Student: The target is a bacterial TDG/mug DNA glycosylase family protein: MEARDEGMPVRGRTPRPSKEELEAARDKVVPDLVAEGLDVLFCGINPGLISGSLGHHFANPGTRFWPALHGSGLTPRRVWPDEEDLLLSLGLGITNVVARTTAQADELSREEITRGGQELRRKVLRWRPRWLAVLGITAYRDAFGEPKAKVGPQAATVGSTRVWLLPNPSGRNAHWQQGELTEEFARFRRAAGIPDRSAGTR

The starting nanobody, numbered sequentially, is: QVQLQESGGGLVQAGGSLRLSCKASGILSRYVVYTWYRQAPGKERELVALITNNGITKTVDSVKGRFTISRDNVQNTVYLEMNNLKPEDTAVYYCNAKDVVLAAEYWGQGTQVTVSS

Predicted complex (target, then binder):
């Protein structure tokens, strides 16, 4: 039996793929982190090359997703991409609108995003999370056919699942700084009735 | 010190059943993922099934419908019920616990499962 002494996530833990590995990652699929009984199913647009290469969601070091989860109280500490299965113990899952890996999301046609929205709906009806939290205003508008949708709760549901729209947590999202993004995640956490887990153990 | 102790492995004929147990001792937080892994000779270790403290389970397709993971919260024991066993299920099965709050991972020593044809 072996105990791991490296429990403090002070720095990035994901090794950088080589240029060749990144090129080979195109069209790969990162398996969904899904199960019955989830409180929240987070939904990104599609995997980027680093995520596709490593087989982990949100593995790009520049993403704000993991810090936003921690800073908003959705996770009790910073969780790293290679330990994403731990999210299930918190009632959290991850999927994407489109499963295939690309270098940039704008390589996806509107038609592909629309078909992805249809497939996403089928996934949500299968797993029935309490909330679907879509990460990206433009992607939500395209995938759900809601051209005027804004951040926050959406009137439409998917079966019994309620829908919340959050800003894209990509580090390239110039409209949202880390603190603003974290506050939107916290607003969502409170609306979803999830306790602030970052208050530590007691 | 958290310790994981597996038991219940052995030799069984194809079509048979076994129940593996993993008893966890020591202090774990409320947010833990328990996983059964297996490793066949010459192959990489692979996830078989997991269960969280809050009862969420996940099972890989290759054993879906044949293997069931469950947990006894009082005894702090995780079970893997294996039915309709096939020779390709032959492997060392490892219990794993990952504690989200403590950022710690623990492994059992493994238990051998051998399925004869």
């Amino acid at each position: 039996m072996e105990a791991r002494d490296e429990g403090m996530p002070v720095r990035g833990r994901t090794p950088r793929p080589s240029k060749e590995e990144l090129e080979a990652a195109r069209d790969k699929v990162v398996p969904d982190l899904v199960a019955e009984g989830l409180d929240v199913l987070f939904c990104g647009i599609n995997p980027g090359l680093i995520s596709g290469s490593l087989g982990h969601h949100f593995a790009n070091p520049g993403t704000r997703f993991w810090p936003a989860l921690h800073g908003s109280g959705l996770t009790p500490r910073r969780v790293w991409p290679d330990e994403e299965d731990l999210l299930l113990s918190l009632g959290l899952g991850i999927t994407n609108v489109v499963a295939r890996t690309t270098a940039q999301a704008d390589e996806l046609s509107r038609e592909e995003i629309t078909r992805g929205g249809q497939e996403l709906r089928r996934k949500v009806l299968r797993w029935r999370p309490r909330w679907l939290a879509v990460l990206g205003i433009t992607a939500y508008r395209d995938a759900f056919g809601e051209p005027k949708a804004k951040v926050g709760p959406q009137a439409a549901t998917v079966g019994s699942t309620r829908v919340w729209l959050l800003p894209n947590p990509s580090g390239r999202n110039a409209h949202w700084q880390q603190g603003e993004l974290t506050e939107e995640f916290a607003r969502f956490r409170r609306a979803a009735g999830i306790p602030d887990r970052s208050a530590g153990t007691r | 010190q958290v310790q994981l102790q597996e038991s219940g492995g052995g030799l069984v004929q194809a079509g048979g059943s076994l129940r593996l147990s993993c008893k966890a001792s020591g202090i774990l937080s409320r947010y833990v993922v328990y996983t059964w892994y297996r490793q066949a000779p010459g192959k990489e270790r692979e996830l078989v099934a997991l269960i969280t403290n809050n009862g969420i389970t996940k099972t890989v397709d290759s054993v879906k419908g044949r293997f069931t993971i469950s947990r006894d919260n009082v005894q702090n024991t995780v079970y893997l019920e294996m039915n309709n066993l096939k020779p390709e299920d032959t492997a060392v099965y490892y219990c794993n616990a990952k504690d989200v709050v403590l950022a710690a991972e623990y492994w059992g020593q493994g238990t051998q499962v051998t399925v004869s044809s």

Tutor: Every structure and binding outcome here is predicted, not measured.

Student: The first variant has V33L, N54S and I56F. In the nanobody's CDR1, V33 rests on target L86. In CDR2, N54 hydrogen-bonds to the target's S89 backbone and I56 sits against target L88. What happens to affinity?

Tutor: It is predicted to drop sharply, with no reliable pose. Shorter serine may miss the hydrogen bond, or phenylalanine may crowd target L88, but the effects can't be separated.

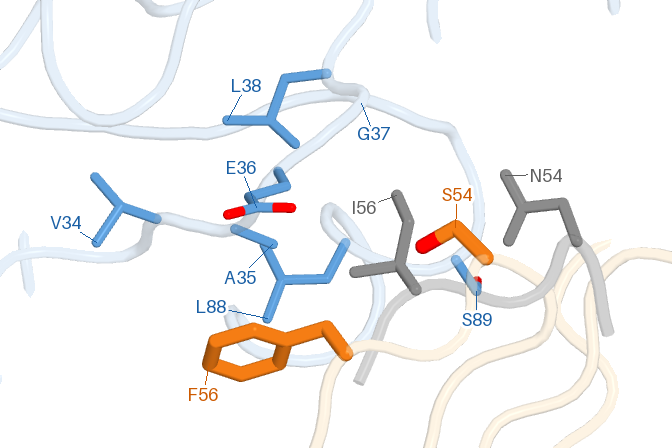
I56F and N54S near target L88 and S89, with old side chains gray, new ones orange and target residues blue. These views use one predicted model apiece and draw its polar contacts as dashes; the text counts only contacts that most of the models share.

Student: Next are V100L and L102A in CDR3. V100 touches target P76 and L86, with a backbone hydrogen bond to R77. L102 has no steady contact. What is the expected effect?

Tutor: Binding is expected to improve, so this becomes the baseline. L100 keeps those contacts and adds target L90, though binder V101 loosens from target P76. Leucine probably fills this hydrophobic patch better, but L102A, still without steady contact, may contribute.

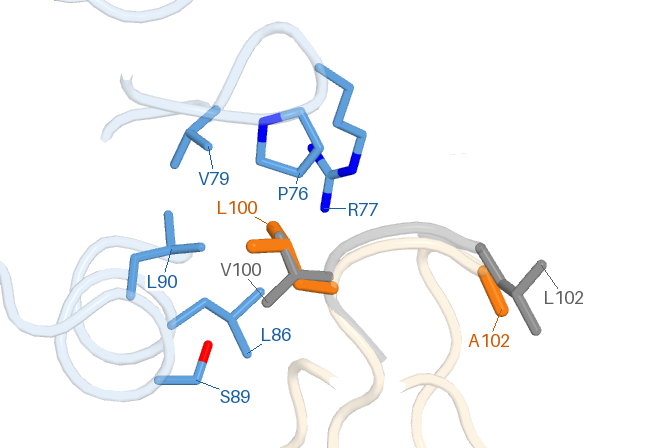
V100L and L102A with target P76, R77, L86 and L90.

Student: Now Y31L, K58F and A103G. Y31, in CDR1, lies against target P76, S89 and L90. K58, in CDR2, hydrogen-bonds to the target's D32 backbone, and A103, in CDR3, grazes target R77. Stronger or weaker than the baseline?

Tutor: Much weaker in the prediction, without a dependable pose. Losing the broad ring at 31 could matter, as could the lost hydrogen bond or glycine's flexibility.

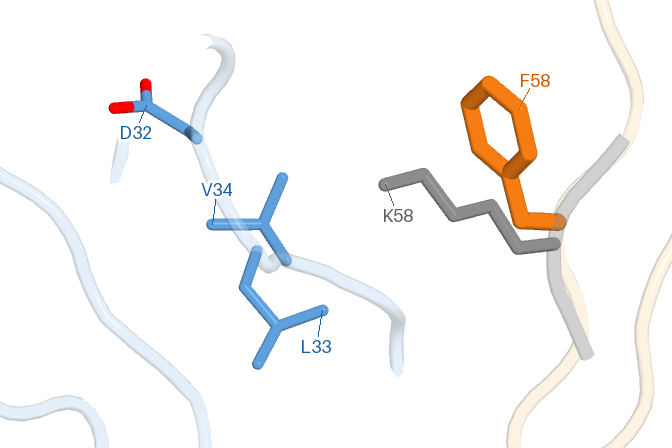
K58F laid onto the earlier pose, near target D32, L33 and V34.

Student: T52, in CDR2, nestles against target L88 and S89, and K58 still bonds to target D32. Do T52F and K58I hurt binding?

Tutor: Yes, predicted binding suffers badly, and the placement becomes uncertain. A ring may not fit where the small threonine sits, although K58I also removes a hydrogen bond.

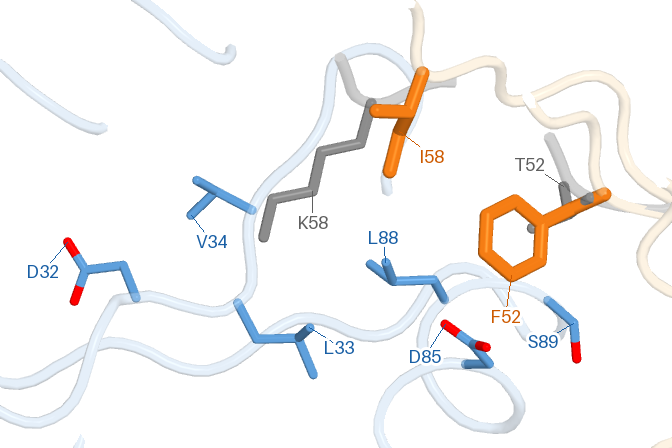
T52F and K58I with target D32, L88 and S89.

Student: Take V32L, V33F and K58D. Binder V32 brushes target S89, V33 meets target L86, and K58 has its bond to target D32. What does affinity do?

Tutor: Computed affinity falls steeply, and no convincing pose emerges. The larger CDR1 side chains may crowd the target's helix, and aspartate at 58 could be repelled by target D32.

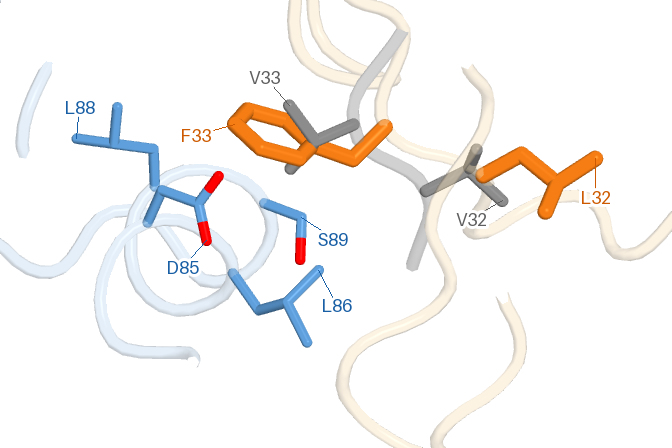
V33F and V32L laid onto the earlier pose, near target D85, L86, L88 and S89.

Student: I56 contacts target G37 and L88, while L100 covers target P76, L86 and L90 and bonds to R77. What should I expect from I56V with L100H?

Tutor: Expect much poorer binding, with no settled pose. Polar histidine probably suits that hydrophobic patch badly, and valine offers target L88 less surface.

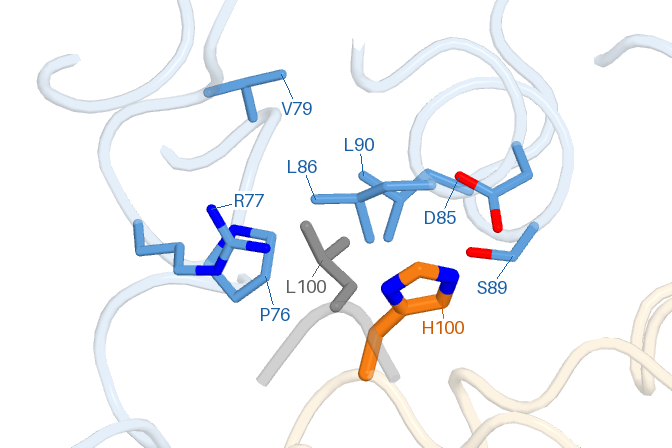
L100H with target P76, R77, L86 and L90.

Student: Next come K58M and V101I. K58 bonds to the target's D32 backbone, and V101, in CDR3, only skims target P76 and T201. Is this a stronger or weaker binder?

Tutor: Stronger, as modelled, and both substitutions carry forward. M58 trades the hydrogen bond for light contact with target V34 and L88, so that bond is dispensable here. I101 settles onto target P76, and binder K98 gains contact with target D85. Added nonpolar contact is a plausible reason, though neither substitution is tested alone.

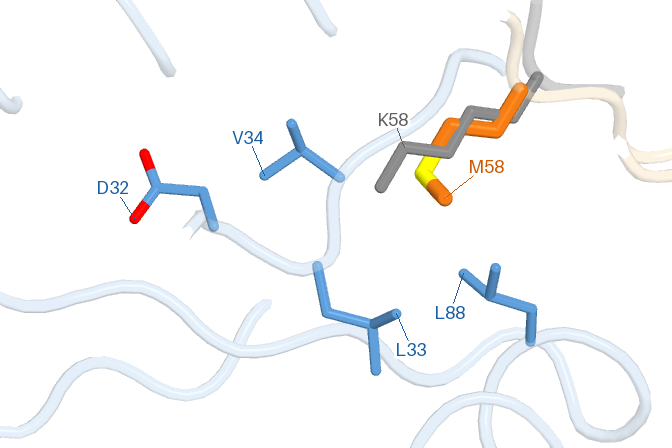
K58M with target D32, V34 and L88.

Student: T52 sits on target L88 and S89, and T57, also in CDR2, just reaches target A35. Do T52S and T57D harm binding?

Tutor: Yes, severely in the prediction, which finds no trustworthy pose. Serine lacks a methyl group that may support packing, and aspartate brings negative charge near target E36.

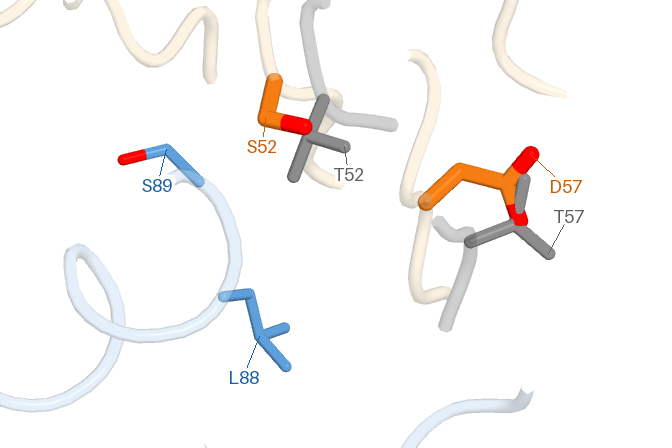
T52S and T57D with target L88 and S89.

Student: Tell me what T52V and I101T do to affinity. T52 touches target L88 and S89, and I101 touches target P76.

Tutor: They lower predicted affinity, so the baseline stays. V52, shaped much like threonine, keeps both contacts, and binder I56 gains target L38. T101, however, makes no steady contact. Losing the packing on target P76 is a likely cost, though the missing hydroxyl at 52 may also count.

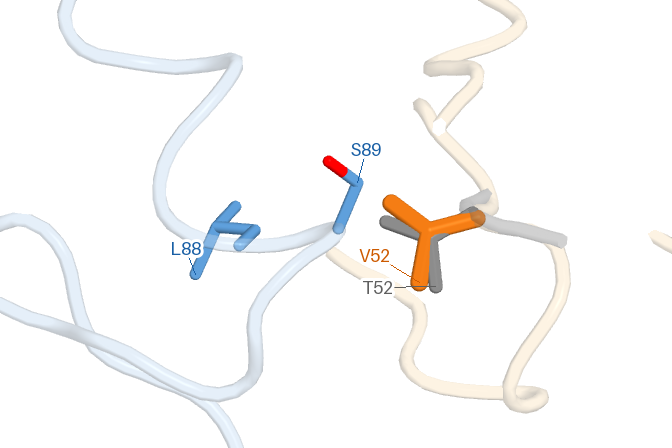
T52V with target L88 and S89.

Student: L100 now contacts target P76, R77, L86 and L90, and I101 shares P76. What is expected from L100N and I101M?

Tutor: Greatly diminished binding is expected, with no clear pose. Asparagine, like histidine earlier, puts a polar group against nonpolar side chains. Flexible methionine may also fit less well.

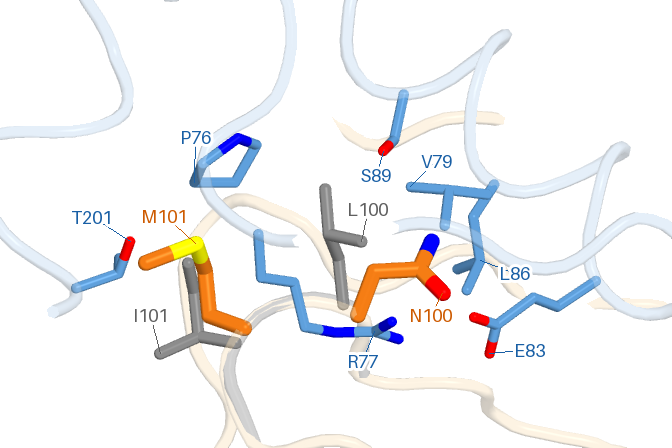
L100N and I101M laid onto the earlier pose, near target P76, R77 and L86.

Student: Consider T52R, T57N and I101H. T52 lies on target L88 and S89, T57 grazes target A35, and I101 rests on target P76. Stronger or weaker?

Tutor: Far weaker by prediction, and it can't be placed reliably. Long, charged arginine seems ill-suited to the spot beside target L88, and histidine may be a poor partner for proline here.

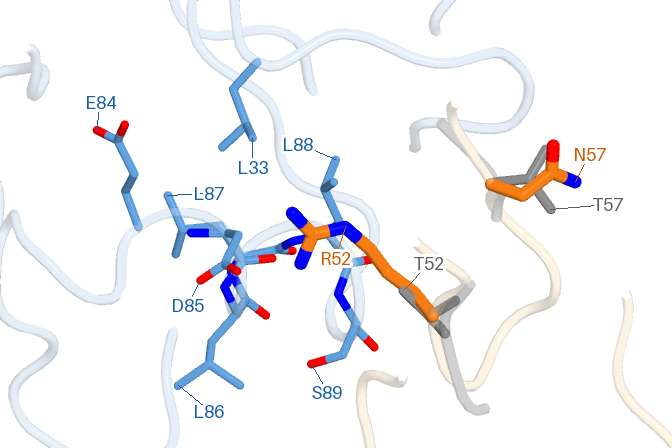
T52R and T57N laid onto the earlier pose, near target D85, L88 and S89.

Student: L50, in CDR2, touches target L88. K98, in CDR3, lies along target D85 and L86 and forms a salt bridge with D85. Do L50K and K98N hurt?

Tutor: Yes, modelled binding is far worse, with no credible pose. Asparagine can't form the salt bridge, and lysine at 50 puts charge beside a leucine. Either could be responsible.

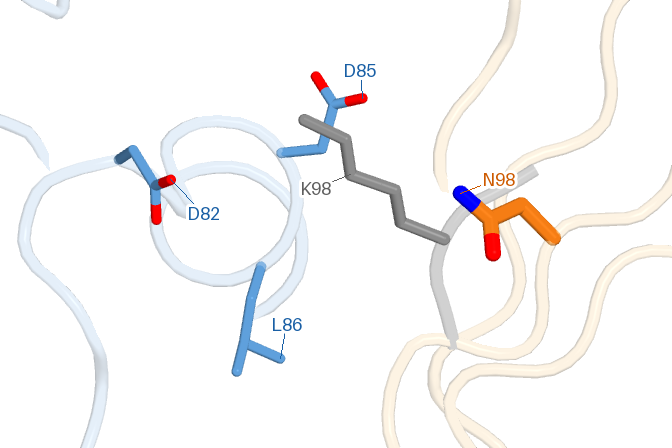
K98N with target D82, D85 and L86.

Student: And V33T with K98Y? V33 contacts target L86, and K98 pairs with target D85. What happens to affinity?

Tutor: Predicted affinity drops a long way, and the pose is unresolved. Both variants that remove the charge at 98 fare poorly, which suggests the salt bridge matters. Here, though, threonine also makes a hydrophobic contact more polar.

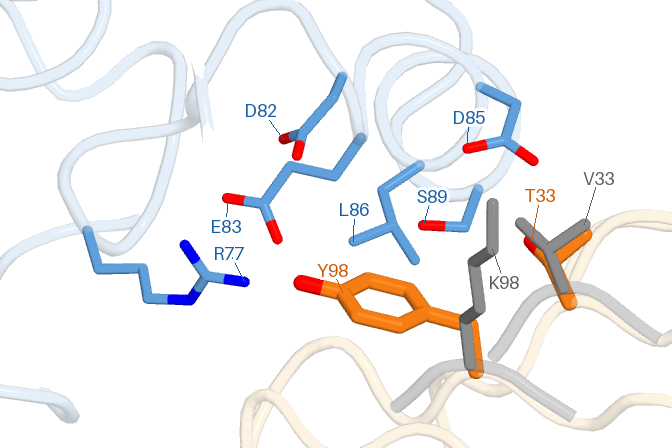
K98Y and V33T laid onto the earlier pose, near target D85 and L86.

Student: Now Y31K, N54T and I56Y. Y31 covers target S89 and L90, N54 lightly touches target L88, S89 and G91, and I56 meets target L88. What is the expected effect?

Tutor: Binding is expected to weaken greatly, with no firm placement. This variant again removes the ring at 31 and again puts one at 56. Either may be unfavorable, but N54T confounds the comparison.

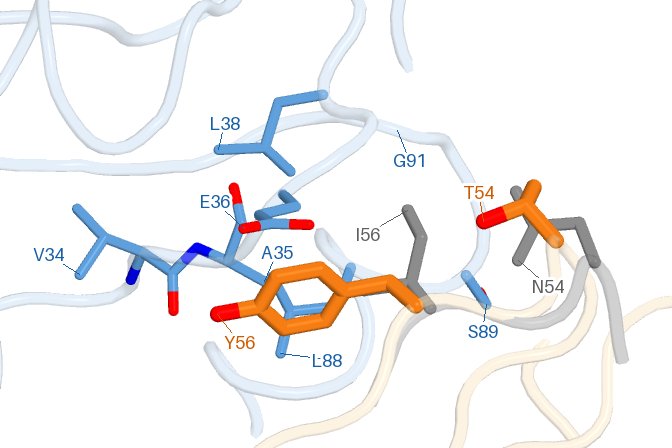
I56Y and N54T laid onto the earlier pose, near target L88, S89 and G91.

Student: Take Y31F, V33L and T57F. Y31 sits on target S89 and L90, V33 on target L86, and T57 brushes target A35. Stronger or weaker than the baseline?

Tutor: Stronger in the prediction, making it the new baseline. F31 keeps its contacts and adds target P76, while L33 shifts to target D85 and L88. F57 lies against target E36, and their backbones hydrogen-bond. Binder I56 gains target L38 and G91, and M58 gains target A35, though L100 loses packing on target R77.

The closer fit of CDR2 along the target's loop may explain the gain, but the credit can't be divided. V33L also appears in the poor first variant, so its companions or background evidently matter.

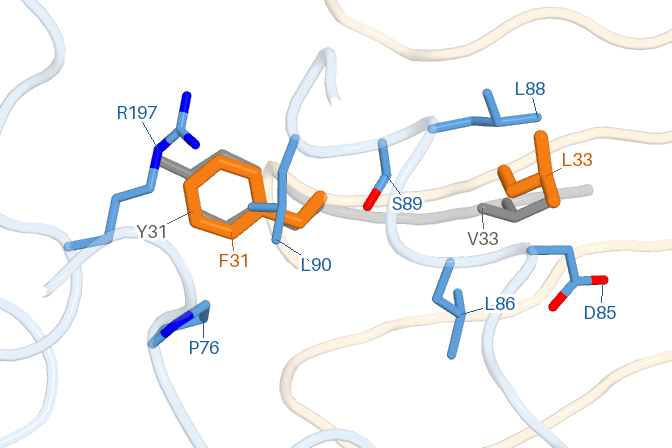
Y31F and V33L with target P76, D85, L88, S89 and L90.

Student: L50 and T52 both touch target L88, and T52 also meets S89. Do L50I and T52M hurt binding?

Tutor: Yes, computed binding is much worse, with no dependable pose. Methionine may be too long for position 52, and isoleucine's different branching may disturb the fit at 50.

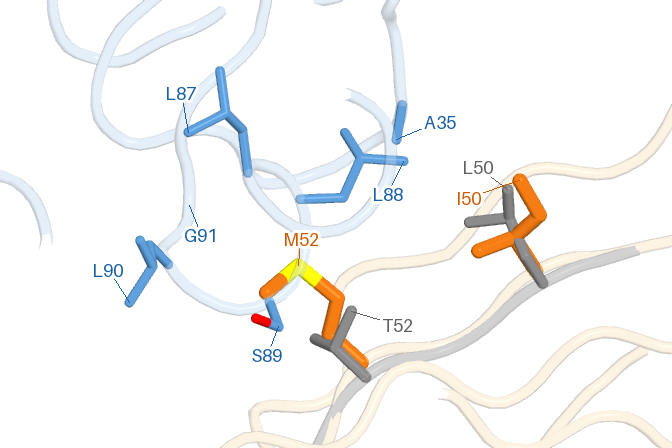
T52M and L50I laid onto the earlier pose, near target L88, S89 and L90.

Student: Which design is best overall?

Tutor: The one carrying Y31F, V33L, T57F, K58M, V100L, V101I and L102A. It is predicted to bind far better than the starting nanobody, with a confidently modelled interface: QVQLQESGGGLVQAGGSLRLSCKASGILSRFVLYTWYRQAPGKERELVALITNNGIFMTVDSVKGRFTISRDNVQNTVYLEMNNLKPEDTAVYYCNAKDLIAAAEYWGQGTQVTVSS

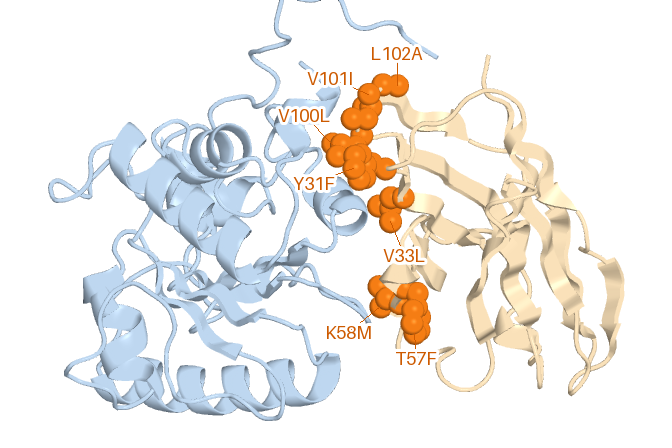
The final complex, with the target pale blue, the binder pale orange and side chains that differ from the start as orange spheres.

Student: What does this target want from a binder?

Tutor: The predictions favor close, mostly hydrophobic packing around the target's helical residues D85 to L90 and the neighboring loops. On the binder, that means an aromatic ring at 31 and leucine at 100 over target P76 and L90, with isoleucine at 101 also on P76. Aliphatic side chains at 33, 50 and 56 surround target L88, joined by a small, branched residue at 52, preferably threonine. F57 and M58 follow the target's loop at A35 and E36, with M58 also reaching target W127. Lysine at 98 supplies the salt bridge to target D85.

The predictions argue against bulk at 52, rings at 56, polar side chains at 100 or 101, and losing the ring at 31 or the charge at 98. Every variant combines substitutions, so each of these preferences is an inference.